Shaping a minibinder against an SseB N-terminal domain protein

The target was an SseB protein N-terminal domain-containing protein from Planctomycetia, possibly a single domain of it.

Target sequence: MSDSTESLESQLATAIEQRDAVLVRQLFEAAEFVLLTMSDDEDDDDEGANVFSTDLDGMHLVVAFTSEQTAGDFVHSMEEYYEEGDEIEGYVLDGDALLQYMPPEHGLFLNPESEQSLVIDHELLELVQKSEV

Starting binder, 92 residues: SPEEEKTFEFEITVTVDGEEETFTVKARVKIKGGLLYIKARLRSGGREFSFQMPFKVKNYEKIDDEKLLRKLEAIATIFARSLVRVLRRREQ

Folding the sequences together gives this model.
């Protein structure tokens, strides 16, 4: 019996497809995530608008990355299009912190631009948030 | 508190897996305190996306509308490509 030495992204893809909230939670507990956001306490006027997000088929998604490398790859895909001095900041969170950060009725869009990009809808993410490990 | 808000409309075309898709984009940009707050809506046939993204620009006093439009076109293209890829995989 061969072992299952799969990447985090591959294991997440399988768990998400199976809608296995407990396994998704376990994978989150062992992972770190990167959010691209504005680090700005002085500007304090816009609620959750300071986080990279999108609306996909009426589903509100926070964009996140499963590593600094996938976040860096995404930012580098934009290097041809932005000027010297432009910057996008990244914050590293463990999985518990990310789950606590998530606003209600939001899902996650992981690793845009990657062939291994993943979407966790808000219903599954809610079950993940309620799971115990 | 002086804020500037600019609106842009343009088209972008993305190619995913050899298939092209053209989006009409409406973008609003709020400029405040050296930051750009971008909100955009993209439409193509039966598809509609939106995104929002804060973006820090150190020399914003020197950014004219032409440069801002090019930046918006690039950002919209990258996001549309990523989203189209996700949607097409879910439709298979």
């Amino acid at each position: 019996m061969s072992d299952s030495t799969e990447s985090l992204e591959s294991q997440l893809a399988t768990a998400i497809e199976q809608r296995d909230a407990v396994l998704v939670r376990q994978l989150f507990e062992a992972a770190e995530f990167v959010l691209l956001t504005m680090s700005d306490d002085e500007d304090d006027d816009d609620e959750g608008a300071n986080v990279f997000s999108t609306d996909l088929d009426g589903m509100h998604l926070v964009v996140a990355f499963t590593s600094e490398q996938t976040a860096g790859d995404f930012v580098h895909s934009m290097e041809e299009y932005y000027e010297e001095g432009d910057e996008i900041e990244g914050y590293v969170l463990d999985g518990d912190a990310l789950l606590q950060y998530m606003p209600p009725e939001h899902g996650l869009f992981l690793n845009p631009e990657s062939e291994q990009s993943l979407v966790i809808d808000h219903e599954l993410l809610e079950l993940v948030q309620k799971s115990e490990v | 508190s002086p804020e500037e808000e600019k609106t842009f409309e343009f088209e972008i075309t993305v190619t995913v897996d050899g298939e092209e898709e053209t989006f009409t984009v409406k973008a609003r940009v709020k400029i405040k305190g050296g930051l750009l707050y971008i909100k955009a809506r993209l439409r193509s046939g039966g598809r509609e996306f939106s995104f929002q993204m804060p973006f820090k620009v150190k020399n914003y006093e020197k950014i004219d509308d032409e440069k801002l439009l090019r930046k918006l076109e690039a950002i919209a293209t990258i996001f549309a490509r990523s989203l189209v890829r996700v949607l097409r995989r879910r439709e298979q």

All structures and binding outcomes here came from computed models of the complex, and none was measured.

The starting design met the target mainly through strand 4 and helix 1. On the strand, binder S50, Q52 and K56 made backbone hydrogen bonds with target D55, S53 and E87, respectively. The helix laid I78, F79, L83 and V86 against a hydrophobic surface that included target F52, L56, F74, M78 and F109, while binder R81 and R85 formed salt bridges with target E113. Every mutation was made in the binder, starting from the best design so far, called the template.

1. K56Y replaced a strand 4 lysine whose backbone paired with target E87. Set against the template, the design was indistinguishable in predicted binding. The tyrosine kept the pairing and also leaned on E87, suggesting that the backbone mattered more here than the side chain. K56 stayed.

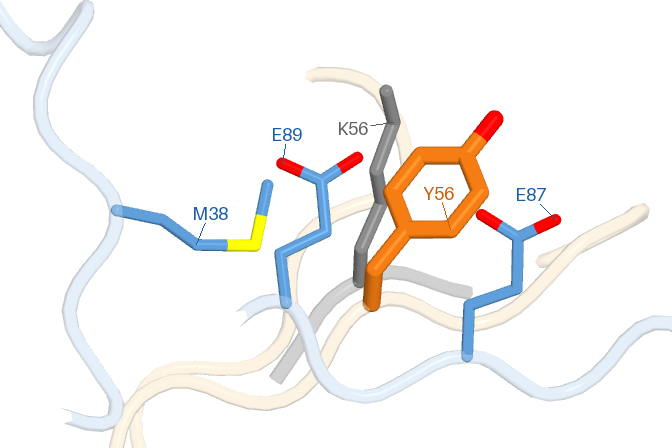
K56Y, with the old side chain gray, the new one orange, and target M38, E87 and E89 blue. In every panel, a dashed line is a polar contact in that particular model; the text goes by what most predictions agree on, which may be fewer bonds.

2. F79W enlarged a helix 1 residue that rested on target F52. This design was predicted to bind more avidly and became the template. The tryptophan reached target T54, V63 and F74 as well as F52, so its larger ring probably filled a mostly hydrophobic space more completely.

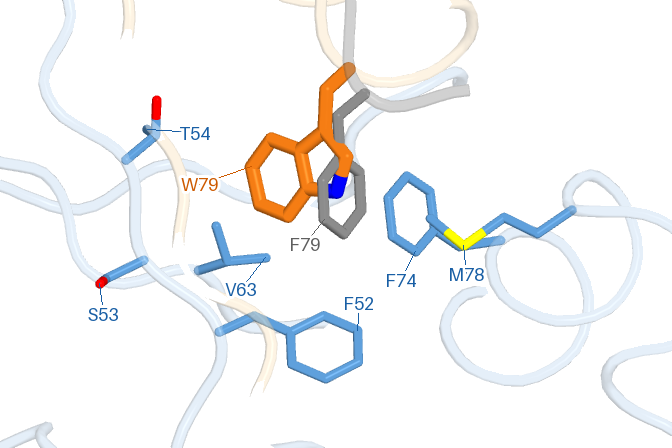
F79W among target F52, T54, V63, F74 and M78.

3. P54S changed a strand 4 proline that lay against target M38, N50, V51 and F52. What followed was an enhancement of predicted binding, and the mutation was kept. Of those neighbours the serine retained only M38, while binder L35 gained contact with target S39. Proline restricts the backbone and lacks an amide hydrogen, so its removal may have let the strand settle better.

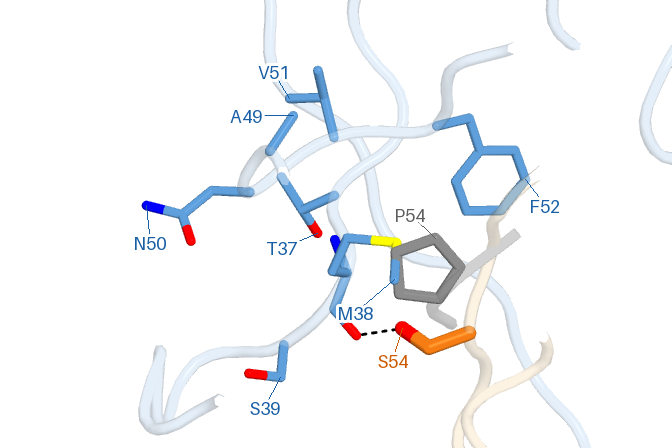
P54S beside target M38, S39, N50, V51 and F52.

4. K32L+F49I+S54D+R81E altered strand 2, strand 4 and helix 1. Binder K32 and R81 had formed salt bridges with target D43 and E113, while F49 and S54 had touched target L56 and M38. Modelled in the complex, the design seemed a weaker binder and was dropped. Both salt bridges vanished, although I49 still met L56 and D54 added a hydrogen bond to the backbone of target S39. A more negative binder probably suited this acidic target poorly, but no single mutation could be blamed.

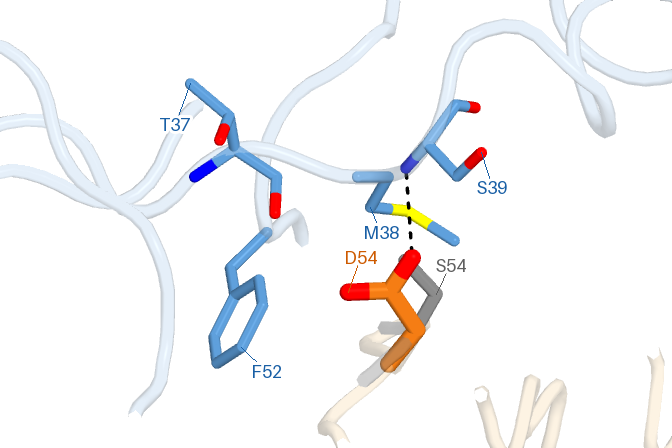
S54D near target T37, M38, S39 and F52.

5. F51I replaced a strand 4 phenylalanine that only grazed target S53 and T54. Carrying it, the binder was expected to attach less firmly, so F51 stayed. Isoleucine grazed the same residues, and binder F55 lost contact with target D86. The local contacts explained little, though the ring may have supported the binder's own packing.

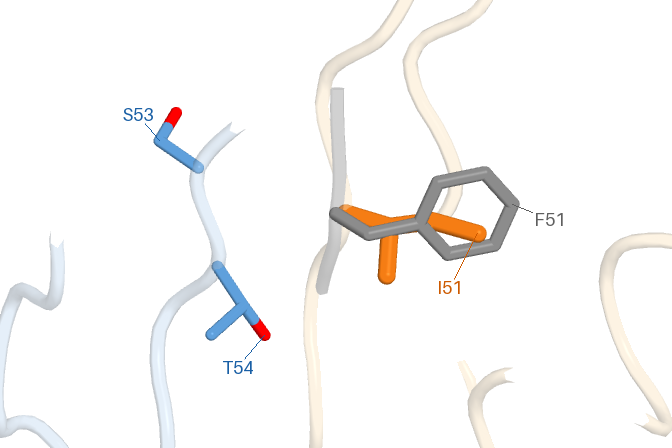
F51I next to target S53 and T54.

6. S50A removed a hydroxyl from strand 4, where the residue's backbone hydrogen-bonded to target T54 and D55. Compared with the template, its computed binding was superior, and A50 was carried forward. The backbone bonds persisted, and binder Y37 regained a contact with target M38. The hydroxyl was apparently dispensable, but the source of the gain was unclear.

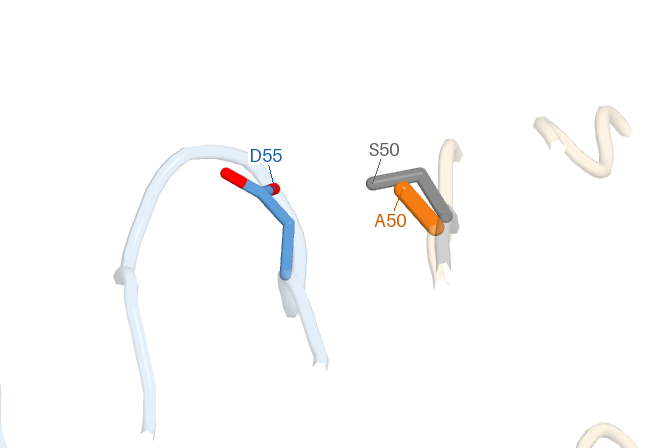
S50A alongside target D55.

7. R89A shortened a helix 1 arginine that hydrogen-bonded to target E115 and S117. The design was predicted to bind about as well as the template. Alanine made no lasting target contact, which suggested that these bonds added little, perhaps because water could replace them. R89 was retained.

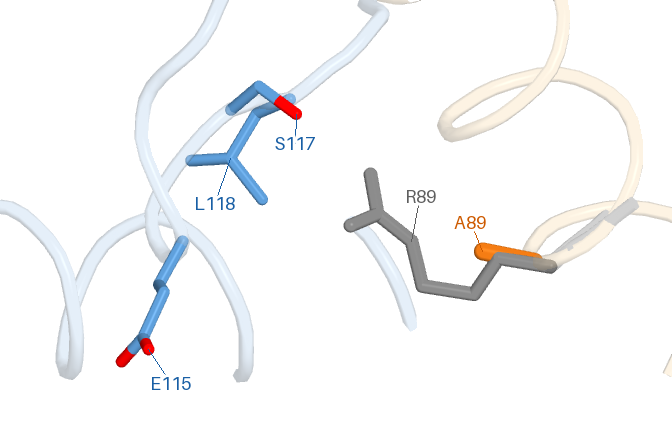
R89A near target E115, S117 and L118.

8. K56R changed the strand 4 lysine, which by now touched target E87 and formed a salt bridge with target E89. There was no net effect on predicted binding, and the template stood. Arginine kept the backbone pairing with E87 and bridged to target D40 instead of E89, seemingly an even trade between acidic partners.

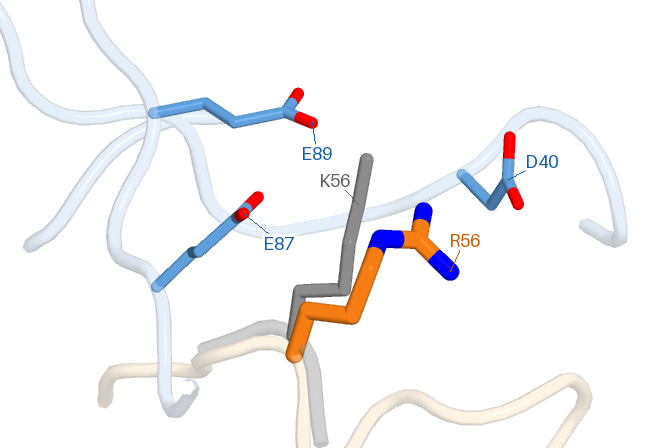
K56R with target D40, E87 and E89.

9. A50Y put a large ring on the strand 4 residue whose backbone bonded to target T54 and D55. In the modelled complex it appeared to bind more weakly, so alanine stayed. The tyrosine preserved those bonds and lay against D55. Since alanine had also outdone serine, the site seemed to prefer a small side chain, possibly one that left the aspartate open to water.

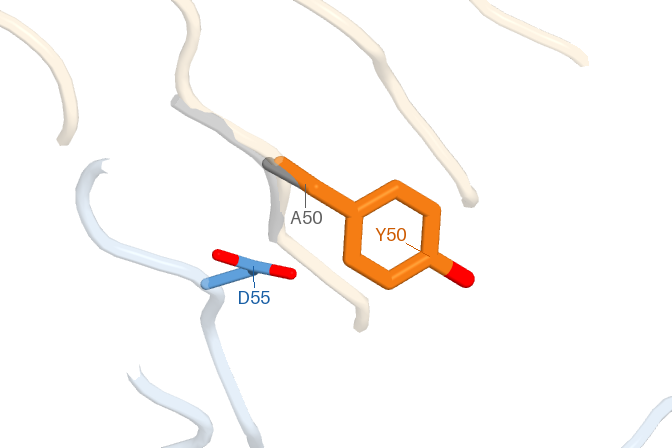
A50Y alongside target D55.

10. V86L lengthened a helix 1 side chain in contact with target F109 and V119. With leucine, the binder was expected to hold less firmly, and the mutation was discarded. It touched the same residues and found no new partner, so the added bulk may have crowded the helix against the target.

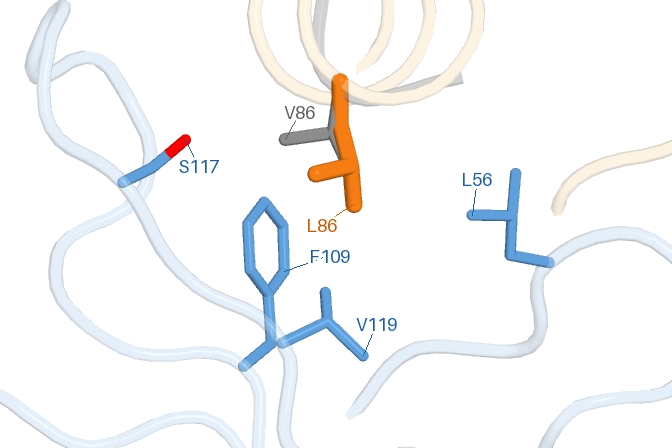
V86L facing target L56, F109, S117 and V119.

11. E3T removed a negative charge from an N-terminal loop close to target D44. Set beside the template, the design showed equivalent predicted binding and was not kept. Threonine had no stable target contact, and binder S54 lost a hydrogen bond to the backbone of target M38. Any repulsion from this loop was probably minor, or its relief was offset.

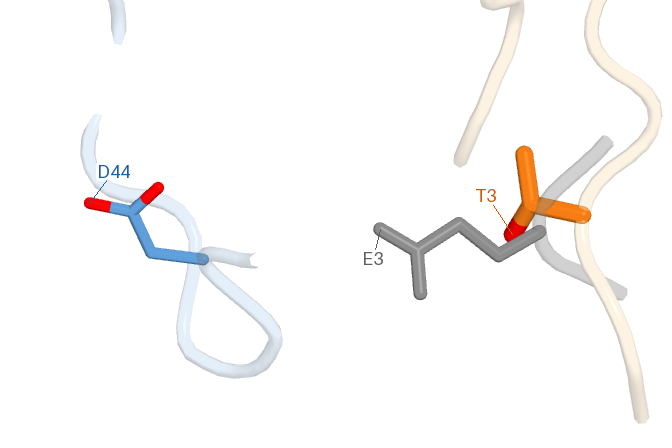
E3T near target D44.

12. Q52K replaced a strand 4 glutamine that touched target M38 and hydrogen-bonded to target A49 and S53. Binding was predicted to be about as avid as before, and Q52 stayed. Lysine kept the M38 contact and the backbone pairing with S53 but lost the side-chain hydrogen bonds. New salt bridges from binder K30 and K39 to target D41 and D44 may have compensated.

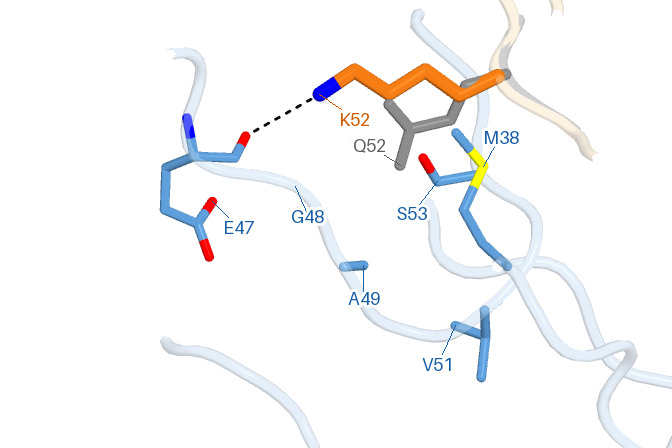
Q52K among target M38, A49, V51 and S53.

13. V86A trimmed the helix 1 valine that met target F109 and V119. Enhanced binding followed in the prediction, and this design became the template. Alanine still touched F109, while binder R90 now reached V119 and formed a salt bridge with target D121. Taken with the leucine result, this suggested that less bulk let the end of the helix seat better.

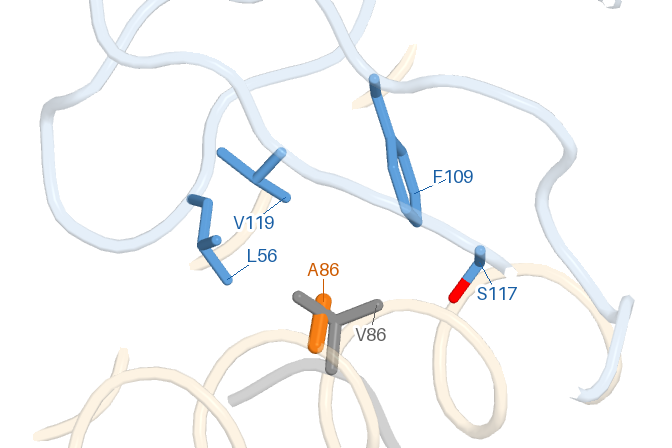
V86A facing target L56, F109, S117 and V119.

14. R70L replaced a helix 1 arginine that had no persistent contact with the target. As modelled, it seemed no different as a binder, and R70 remained. Leucine found no partner either, so the position probably lay outside the working interface.

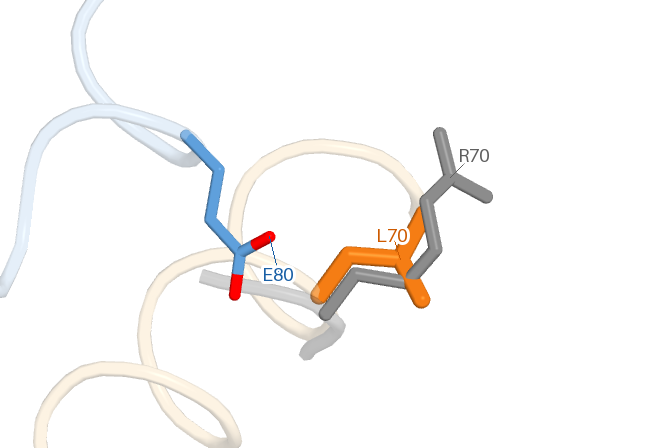
R70L with target E80.

15. G46D+Q52R+M53K+I78A spanned a loop, strand 4 and helix 1. Binder G46 had skimmed target D57, Q52 had met target M38 and S53, M53 had rested on target F52 and M78, and I78 on target S77, M78 and E113. Carrying these mutations, the binder was expected to attach far less firmly, and none was kept. The binder shifted on the target. R52 bridged to target D44 but lost the pairing with S53, K53 lay against target F52 and F74 while bonding to S77 and E113, and A78 touched only E113. Charge in a hydrophobic patch, lost packing and broken strand pairing were all plausible causes that could not be separated.

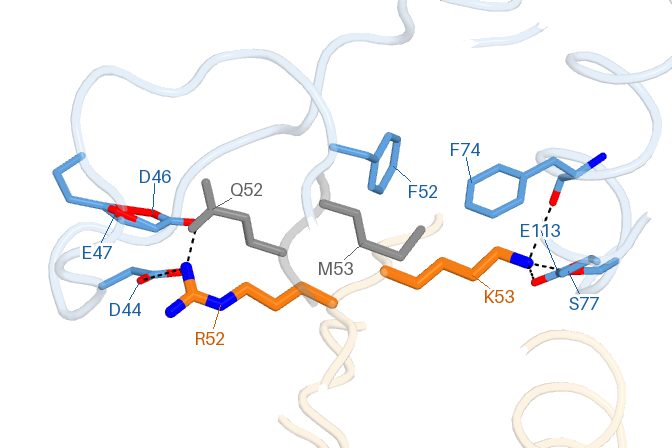
Q52R+M53K with target D44, F52, F74, S77 and E113.

16. E48N+K56R+L87A+R89K changed both ends of strand 4 and the end of helix 1. Binder E48 and K56 had paired through their backbones with target D57 and E87, L87 had rested on target L56, and R89 had bonded to target E115 and S117. Against the template, predicted binding was superior, and all were adopted. The backbone pairings survived, R56 formed salt bridges with target D40, D41 and E89, A87 only brushed L56, and K89 bonded to the backbone of S117. Less negative charge near D57 and less bulk on the helix may have helped. No mutation could be credited individually, and K56R alone had been neutral on an earlier template.

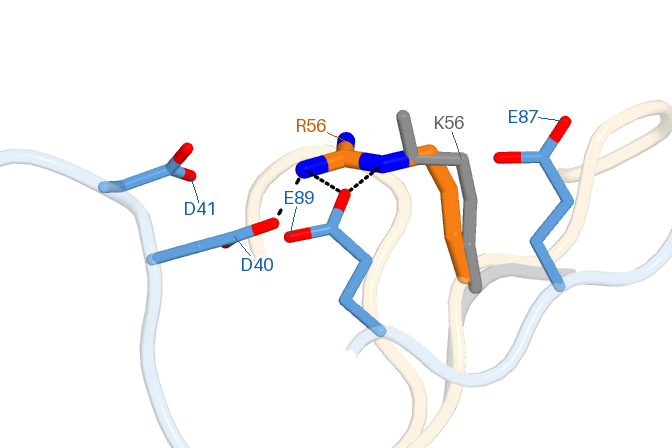
K56R among target D40, D41, E87 and E89.

Design 16 was the best overall, carrying E48N+S50A+P54S+K56R+F79W+V86A+L87A+R89K. It was predicted to bind far better than the starting design, and its interface was modelled with confidence.

Final sequence: SPEEEKTFEFEITVTVDGEEETFTVKARVKIKGGLLYIKARLRSGGRNFAFQMSFRVKNYEKIDDEKLLRKLEAIATIWARSLVRAARKREQ

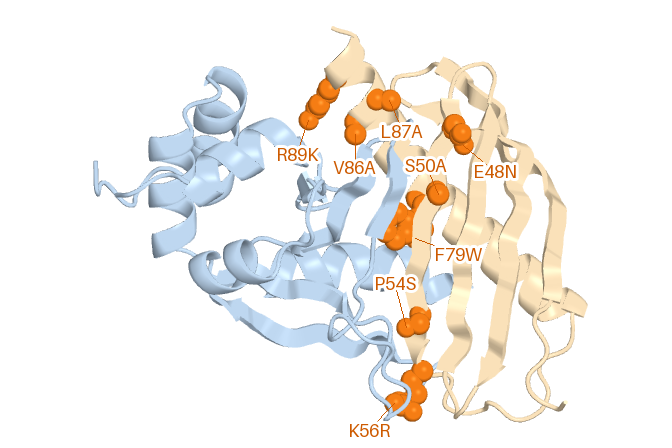
The final complex, with the target pale blue, the binder pale orange, and side chains that differ from the start as orange spheres.

The predictions favored a binder whose strand 4 paired through its backbone at positions 48, 50, 52 and 56 with target D57, D55, S53 and E87. Along that strand they preferred alanine at 50, phenylalanine over isoleucine at 51 and serine over proline at 54, with hydrophobic F49, M53 and F55 lying against the target. Position 56 tolerated lysine, tyrosine or arginine, and the basic residues reached nearby acids. On helix 1 they favored a large aromatic at 79, against target V63 and F74, and a small side chain at 86, against target F109. Binder I78 and L83 supplied further packing, and R81 and S82 engaged target E113. The predictions disfavored bulk at 50 and 86. Less certainly, because the evidence came from combined mutations, they also argued against adding negative charge opposite the target's acidic loops and against giving up the hydrophobic side chains at 53 and 78.